Target, a bacterial putative Fe-S cluster protein: MALSVVDLYRDILPKTNCGECGHPTCIAFAGQVVADGLSLSECPYLSSETVERCSIELEEQYAKGKWTRRDMAEDALAWARERASSMDPATFQARLGGELVMDRDVPVFHLPYFTDTLLIRELAITTREGLALTRWEQVFILNHLAQGGTRRPTGRWKGFIELPNTTSKIKNMVDSVEEPIARAFSDNLLLLKERALDQGGTVETENAGSADIAFLFSPFPRVPVILLFWDADMEEGFEAKAKLMFDETVTDHLDIESVVFLGEELASRLVEPKPQQL

Starting minibinder, 65 residues: MKALYEFFDYYFLENDEQEENLLDMLAEIERIMEESGNYGEGPISFDQIFELAKKHGVKLKPIVR

Computed backbone of the complex, before any changes:
């Protein structure tokens, strides 16, 4: 019989929020007990009988992984592989672009990826240049293999907030993607241009709006991205600003979390390029 | 990606009269997190917790530290 955070708070804990366990609320304490395996005995107001009885169940459920704080990247990767494994490799070229090549009767999907090419054989992902992929890169690549539709980009550009169901991820896009770019290239537009060109970007003029400069990237053939950049103007009191724009079809190819992961990877490549990617 | 209990390091009920509504809110959050674990994707955000608090008639205030 499992003991959830609700069960512990409702039926076991004193609900005093006294903080003597080191947590501001009894709910926060219950979360640590269930998710992280903290001992229930850290609450000084529970009888030893109650602690002993509940700890048997809590230890069992924690060992089984129920409600635990698991490595989210590994869970996401396992699920992404499962989704992608249901897809016929023969569909990849039509849905995603790239090229399906037979190697001794085994299909190998070649997919352009930034300035490199992914080699995807039985869902094992390598790169032509031999560079390692992060676990989050592998997640959004596999999700693209599974989700990617047949629609091609339409040239109708949307900011992240204009895409469906983004409310919970706007802060991530700003804090982990747009702000790091703005900060890194404030008063250094020439370095941004050098880095963007090195990462396969091209100067974008038609869809630049009011930006001081814009770049078009193609991380995947069907997932183009525009980076807009406004440099700082200290005399007018404006800080540097960056914004990513996506084709309206991007949600046919990536879920919103994968769009954020892709944005984070682009930001990383611009701000801290890896030596073999130059 | 924030877990349920990290939110309650920062916020709690404005008053004790809302405990039944809080329990209903927590039960819904647990269902969302359990369902999300099937996909290995992130948990509920702080913004989604505030929206669920509104849905369940739960008024929250910051914990003064």
């Amino acid at each position: 019989m499992a003991l959830s955070v609700v069960d512990l708070y409702r039926d076991i804990l004193p609900k005093t929020n006294c903080g003597e366990c080191g947590h501001p609320t009894c709910i926060a304490f219950a979360g640590q007990v269930v998710a992280d395996g903290l001992s229930l005995s850290e609450c000084p107001y529970l009888s030893s009988e109650t602690v002993e009885r509940c700890s048997i169940e809590l230890e069992e459920q924690y060992a089984k992984g129920k409600w635990t704080r698991r490595d989210m990247a590994e869970d996401a990767l396992a699920w992404a592989r499962e989704r992608a494994s249901s897809m016929d490799p023969a569909t990849f070229q039509a849905r995603l672009g790239g090229e399906l090549v037979m190697d001794r009767d085994v299909p190998v999907f070649h997919l352009p990826y930034f300035t490199d090419t992914l080699l995807i054989r039985e869902l094992a992902i390598t790169t032509r240049e031999g560079l390692a992929l992060t676990r989050w890169e592998q997640v959004f690549i596999l999700n693209h293999l599974a989700q990617g539709g047949t629609r091609r980009p339409t040239g109708r550009w949307k900011g992240f907030i204009e895409l469906p169901n983004t409310t919970s991820k706007i802060k991530n896009m700003v804090d982990s993607v747009e702000e790091p770019i703005a900060r890194a290239f404030s008063d250094n537009l020439l370095l941004l241009k050098e880095r963007a060109l090195d990462q396969g970007g091209t100067v974008e003029t038609e869809n630049a709006g009011s930006a001081d400069i814009a770049f078009l990237f193609s991380p995947f053939p069907r997932v183009p991205v525009i980076l807009l950049f406004w440099d700082a103007d200290m005399e007018e009191g404006f800080e540097a600003k960056a914004k990513l724009m996506f084709d309206e079809t991007v949600t046919d190819h990536l879920d919103i979390e994968s769009v954020v992961f892709l944005g984070e990877e682009l930001a990383s490549r611009l701000v801290e390029p890896k030596p073999q990617q130059l | 990606m924030k877990a349920l209990y990290e939110f309650f390091d920062y916020y709690f009920l404005e008053n004790d009269e809302q405990e039944e509504n809080l329990l209903d809110m927590l039960a819904e959050i647990e269902r969302i997190m359990e369902e999300s674990g099937n996909y290995g994707e992130g948990p509920i955000s702080f913004d989604q917790i505030f929206e669920l608090a509104k849905k369940h008639g739960v008024k929250l205030k910051p914990i003064v530290r």

In the starting model, the binder's first helix lay against target Thr25, Ile27, Ala28 and Gly31. Its second helix covered target Val6, Tyr9 and Ile27, with salt bridges at the edges, while binder Ile63 reached from a loop to target Pro24. All structures and binding outcomes here came from computation rather than experiment.

## Round 1: p.Ile63Asn

In silico, the p.Ile63Asn variant's predicted affinity declined relative to the parent sequence, the best design so far. Binder Ile63 had rested against target Pro24, whereas the asparagine variant could not be placed reliably. A polar amide was probably a poor partner for proline's nonpolar ring, and Ile63 stayed.

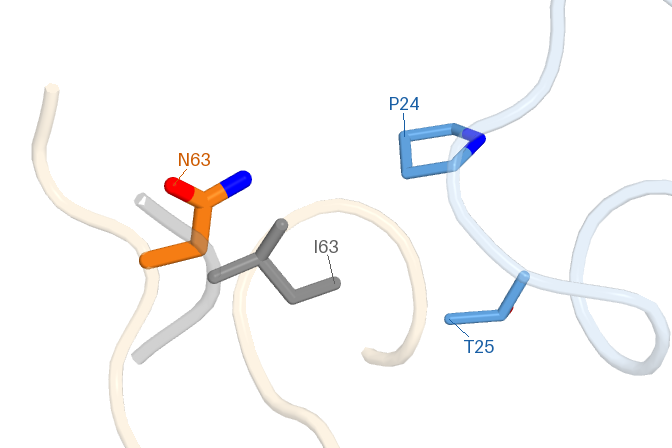
The p.Ile63Asn change on the parent's pose, with the old side chain gray, the new one orange, and target Pro24 and Thr25 blue. Each close-up shows one of several predicted models, with close polar atoms joined by dashes; the discussion ignores those that don't recur across predictions.

## Round 2: p.Glu41Asp

After p.Glu41Asp, predicted affinity was essentially unchanged. Neither acid made a lasting target contact from this binder loop, which may explain why shortening it mattered little. The pose shifted and binder Tyr39 met target Trp67, but the change was not kept.

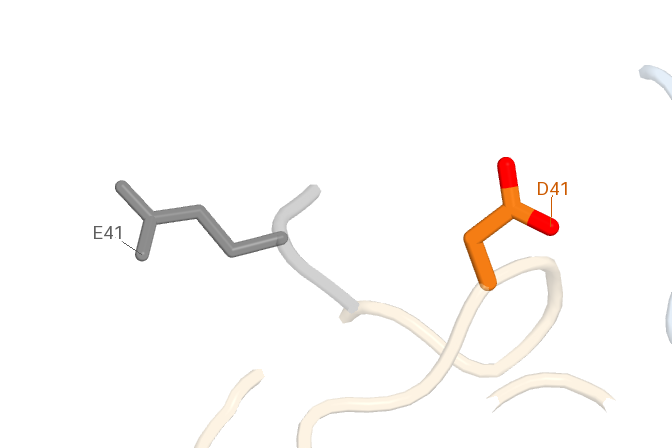
The p.Glu41Asp change, with the parent laid onto the new pose and no target residue near enough to draw.

## Round 3: p.Leu26Gly and p.Pro43Val

The takeaway for p.Leu26Gly with p.Pro43Val was that modelled binding deteriorated sharply. Binder Leu26 had touched target Ile27, and binder Pro43 target Met72; the variant had no dependable pose. Glycine removes a nonpolar side chain and can destabilize a helix, while replacing proline can loosen a loop. Either could have been responsible, and both were dropped.

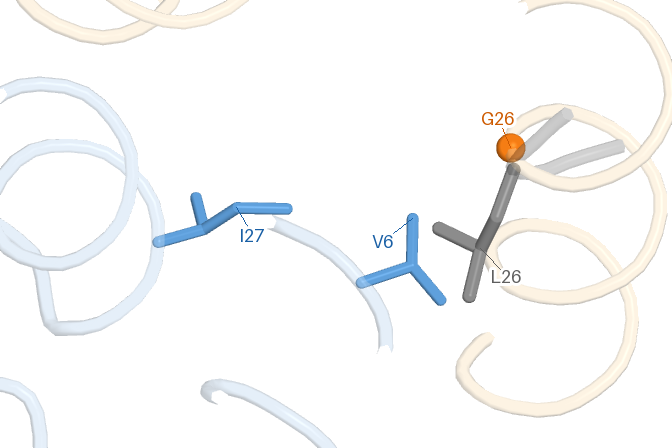
The p.Leu26Gly change beside target Val6 and Ile27.

## Round 4: p.Tyr5Met and p.Phe8Ser

In simulations of the complex, the variant with p.Tyr5Met and p.Phe8Ser was predicted to bind less favorably than the parent sequence. Binder Tyr5 had lain against target Gly31. Binder Phe8 had covered target Ile27 and Ala28, its backbone hydrogen-bonded to target Thr25. Without the two rings, placement became uncertain, plausibly because the first helix offered less packing surface. Neither change could be blamed alone, and neither was kept.

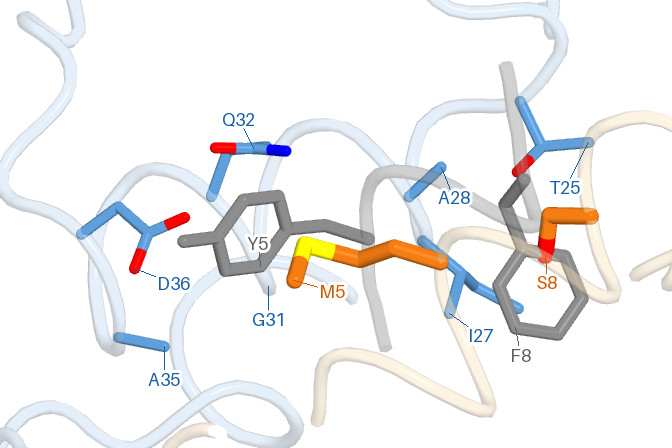
The p.Tyr5Met and p.Phe8Ser changes near target Thr25, Ile27, Ala28 and Gly31.

## Round 5: p.Asp9Ile

As computed, p.Asp9Ile appeared to compromise binding. Binder Asp9 had only grazed target His23, Pro24 and Ala28. Isoleucine settled against that proline, and a shifted pose brought binder Tyr39 to target Trp67. These added contacts did not explain the decline, and Asp9 remained.

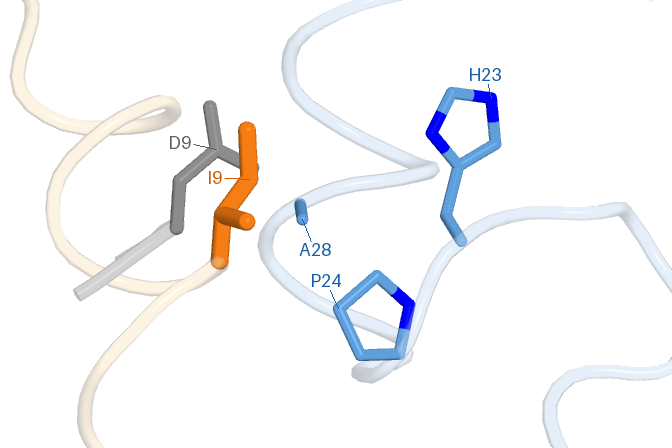
The p.Asp9Ile change beside target His23, Pro24 and Ala28.

## Round 6: p.Leu26Val

The p.Leu26Val variant's computed affinity improved over the parent sequence. Leucine had engaged target Ile27, whereas valine also reached target Val5 and Val6. As the pose shifted, binder Met1 met target Ala35, and binder Tyr5 gained packing with target Gln32 and a hydrogen bond to target Asp36.

In exchange, binder Phe12, Leu22 and Glu30 lost interactions with target Asn17, Ile27 and Ser4, respectively. A shorter but still nonpolar side chain may have let the helices seat better. This variant became the parent sequence.

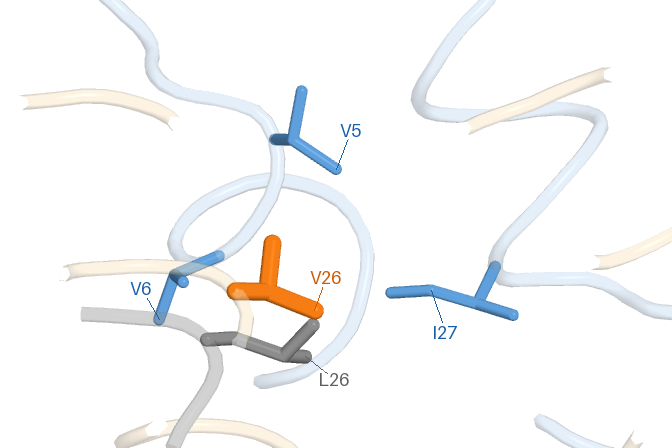
The p.Leu26Val change among target Val5, Val6 and Ile27.

## Round 7: p.Lys2Arg

After p.Lys2Arg, expected affinity stayed about the same. Neither lysine nor arginine held on to the target from binder position 2, so the charge apparently lacked a partner. In the shifted pose, binder Glu34 traded contact with target Trp67 for a salt bridge to target Lys66. The parent sequence stood.

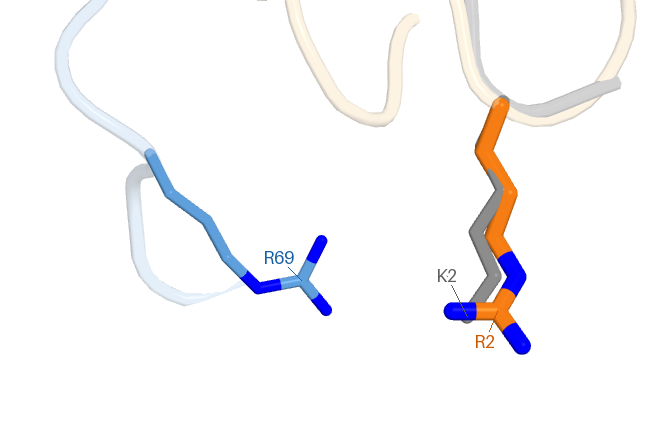
The p.Lys2Arg change near target Arg69, with the parent laid onto the new pose.

## Round 8: p.Ile63Lys

For p.Ile63Lys, the takeaway was a steep deterioration in predicted binding. Lysine only brushed target Pro24, where isoleucine had nestled. Binder Phe12 also lost target Ile27, and binder Glu34 lost target Trp67. A flexible, charged side chain seemed ill suited to this nonpolar spot, and it was discarded.

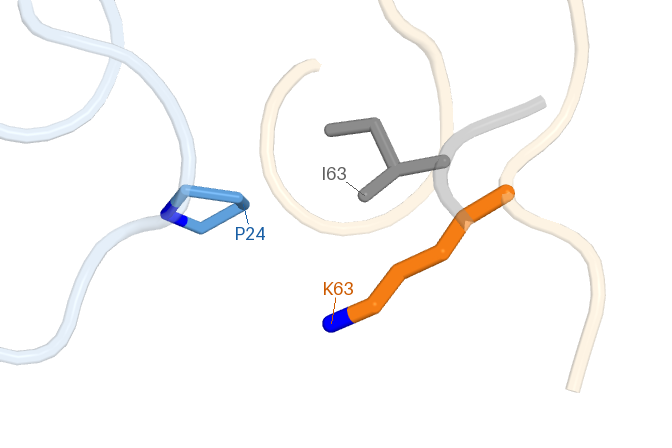
The p.Ile63Lys change beside target Pro24, with the parent laid onto the new pose.

## Round 9: p.Phe8Leu

In the modelled complex, the p.Phe8Leu variant bound far less favorably than the parent sequence. Binder Phe8 had spanned target Ile27 and Ala28, but leucine yielded no trustworthy pose. Since leucine is also hydrophobic, the ring's size and flat shape probably mattered. Phe8 was retained.

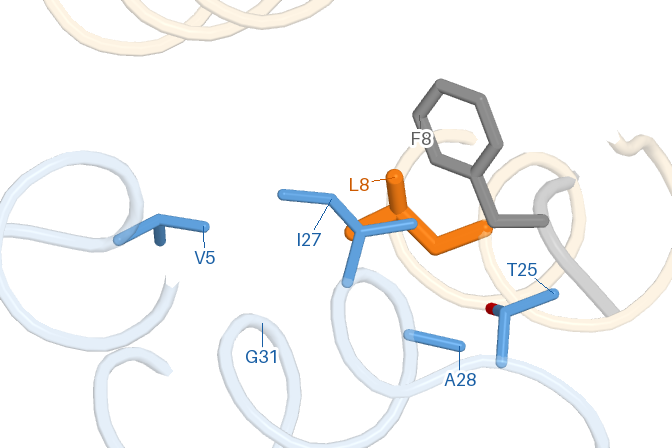
The p.Phe8Leu change on the parent's pose, near target Thr25, Ile27 and Ala28.

## Round 10: p.Glu6Lys and p.Phe12Glu

Together, p.Glu6Lys and p.Phe12Glu appeared to boost computed binding. Binder Glu6 had no stable partner in the parent sequence, whereas Lys6 formed a salt bridge with target Glu264. Binder Phe12 had leaned on target Thr25 and Ile27, while Glu12 merely skimmed target Asn17 and Thr25.

The pose moved, bringing binder Tyr10 against target Ser176 and Pro180, with a hydrogen bond to the serine's backbone, and parting binder Glu34 from target Trp67. The new charge pair may have favored this seating, but neither change was tested alone. Both were carried forward.

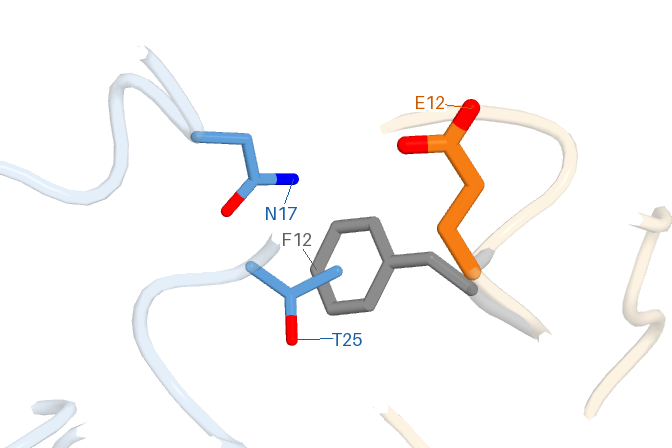
The p.Phe12Glu change near target Asn17 and Thr25, with the parent laid onto the new pose.

## Round 11: p.Ile63Trp

In silico, the p.Ile63Trp variant's predicted affinity fell far below that of the parent sequence. Isoleucine's contact with target Pro24 gave way to an uncertain pose. Tryptophan is largely nonpolar but may have been too bulky, which suggested that this position needed the right size as well as hydrophobicity. Ile63 stayed.

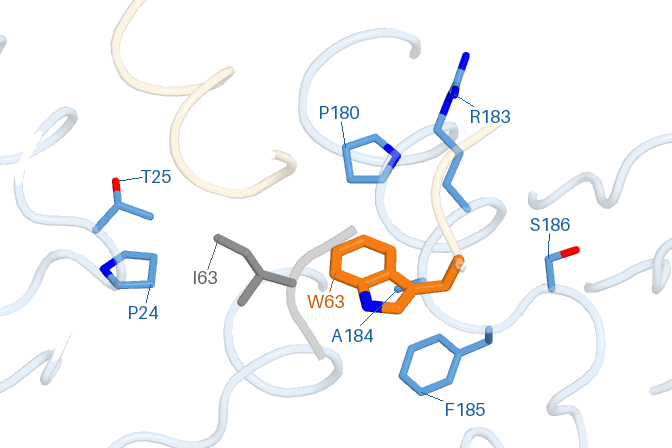
The p.Ile63Trp change on the parent's pose, near target Pro24, Pro180, Arg183 and Ala184.

## Round 12: p.Lys2Arg

After p.Lys2Arg was tried on the newer parent sequence, predicted affinity improved. Binder Lys2 had hardly reached target Asp36, but arginine lay against target Trp136 and Phe261 and paired with target Glu264. Its flat, charged guanidinium group suits aromatic rings beside an acid.

Binder Tyr5 gained contact with target His23 and a hydrogen bond to target Trp136, and binder Phe46 met target Ser176. Binder Lys6 gave up its bridge to target Glu264, and binder Met1 left target Val5. The change had been neutral in round 7, so the intervening shift in pose probably put these partners within reach. Arg2 was kept.

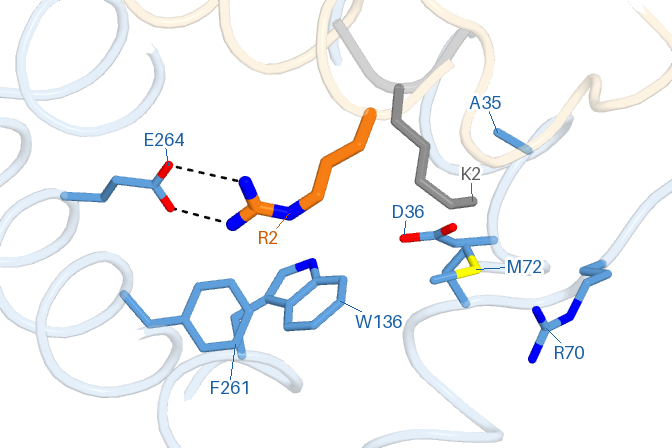
The p.Lys2Arg change near target Asp36, Trp136, Phe261 and Glu264.

## Round 13: p.Tyr11Phe and p.Val64Ile

The takeaway for p.Tyr11Phe with p.Val64Ile was that modelled binding deteriorated. Binder residue 11 still touched target Arg183 without its hydroxyl, while the enlarged binder residue 64 moved from target Ala184 to target Phe185 and Leu191. The contacts offered no clear cause, and both changes were left behind.

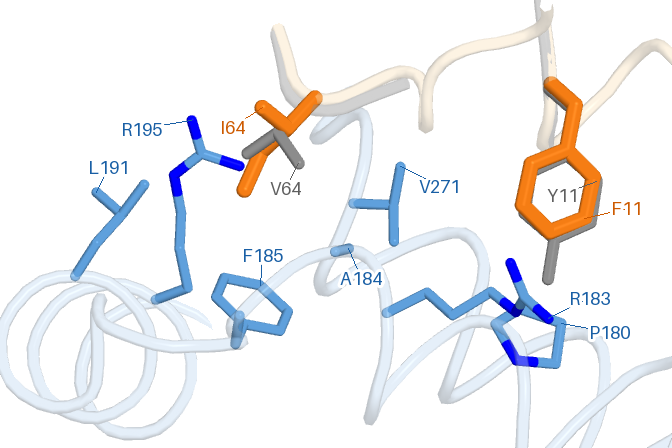
The p.Tyr11Phe and p.Val64Ile changes near target Arg183, Ala184, Phe185 and Leu191.

## Round 14: p.Arg2Thr

In simulations, the p.Arg2Thr variant was predicted to bind less favorably than the parent sequence. Threonine lost arginine's contacts with target Trp136, Phe261 and Glu264, and only grazed target Ala35. Binder Met1, Tyr5 and Tyr39 also lost interactions with target Ala35, Trp136 and Val34, respectively. Binder Lys6 regained its bridge to target Glu264, but this apparently could not offset a short, uncharged residue at position 2. Arg2 remained.

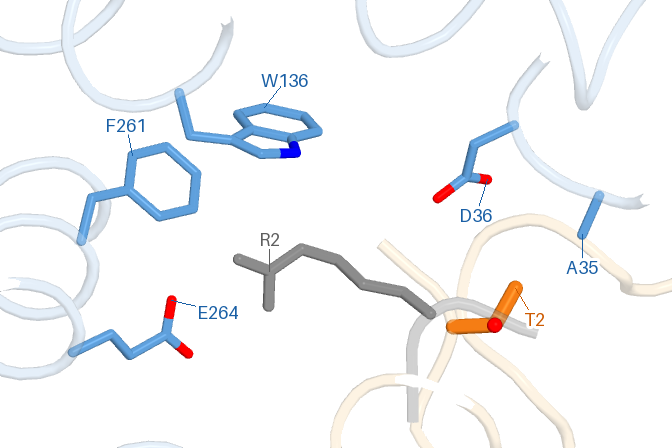
The p.Arg2Thr change near target Ala35, Trp136, Phe261 and Glu264.

## The resulting design

The best design carried p.Lys2Arg, p.Glu6Lys, p.Phe12Glu and p.Leu26Val. Its predicted binding ranked far above that of the starting sequence, and its interface was modelled with confidence.

Final sequence: MRALYKFFDYYELENDEQEENLLDMVAEIERIMEESGNYGEGPISFDQIFELAKKHGVKLKPIVR

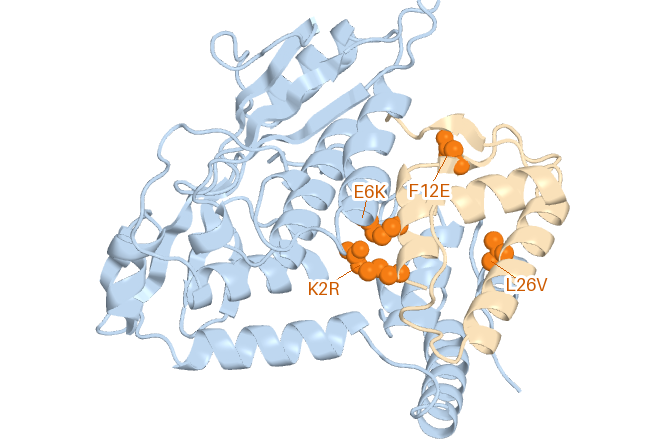
The final complex, with the target pale blue, the binder pale orange, and side chains that differ from the start as orange spheres.

## What the predictions favored

The predictions favored nonpolar side chains of particular shapes: phenylalanine at binder position 8 over target Ile27 and Ala28, compact valine at 26 against target Val5, Val6 and Ile27, and isoleucine at 63 on target Pro24. With binder Lys6 and Glu12 present, they also favored arginine at 2, beside target Trp136, Phe261 and Glu264. Binder Tyr5 and Tyr10 supplied both packing and hydrogen bonds, although neither was tested alone.

The changes to avoid, by these predictions, were a polar, charged or bulky residue at binder position 63, leucine at 8, isoleucine at 9 and threonine at 2. Glycine at 26 with valine at 43, methionine at 5 with serine at 8, and phenylalanine at 11 with isoleucine at 64 were disfavored as pairs.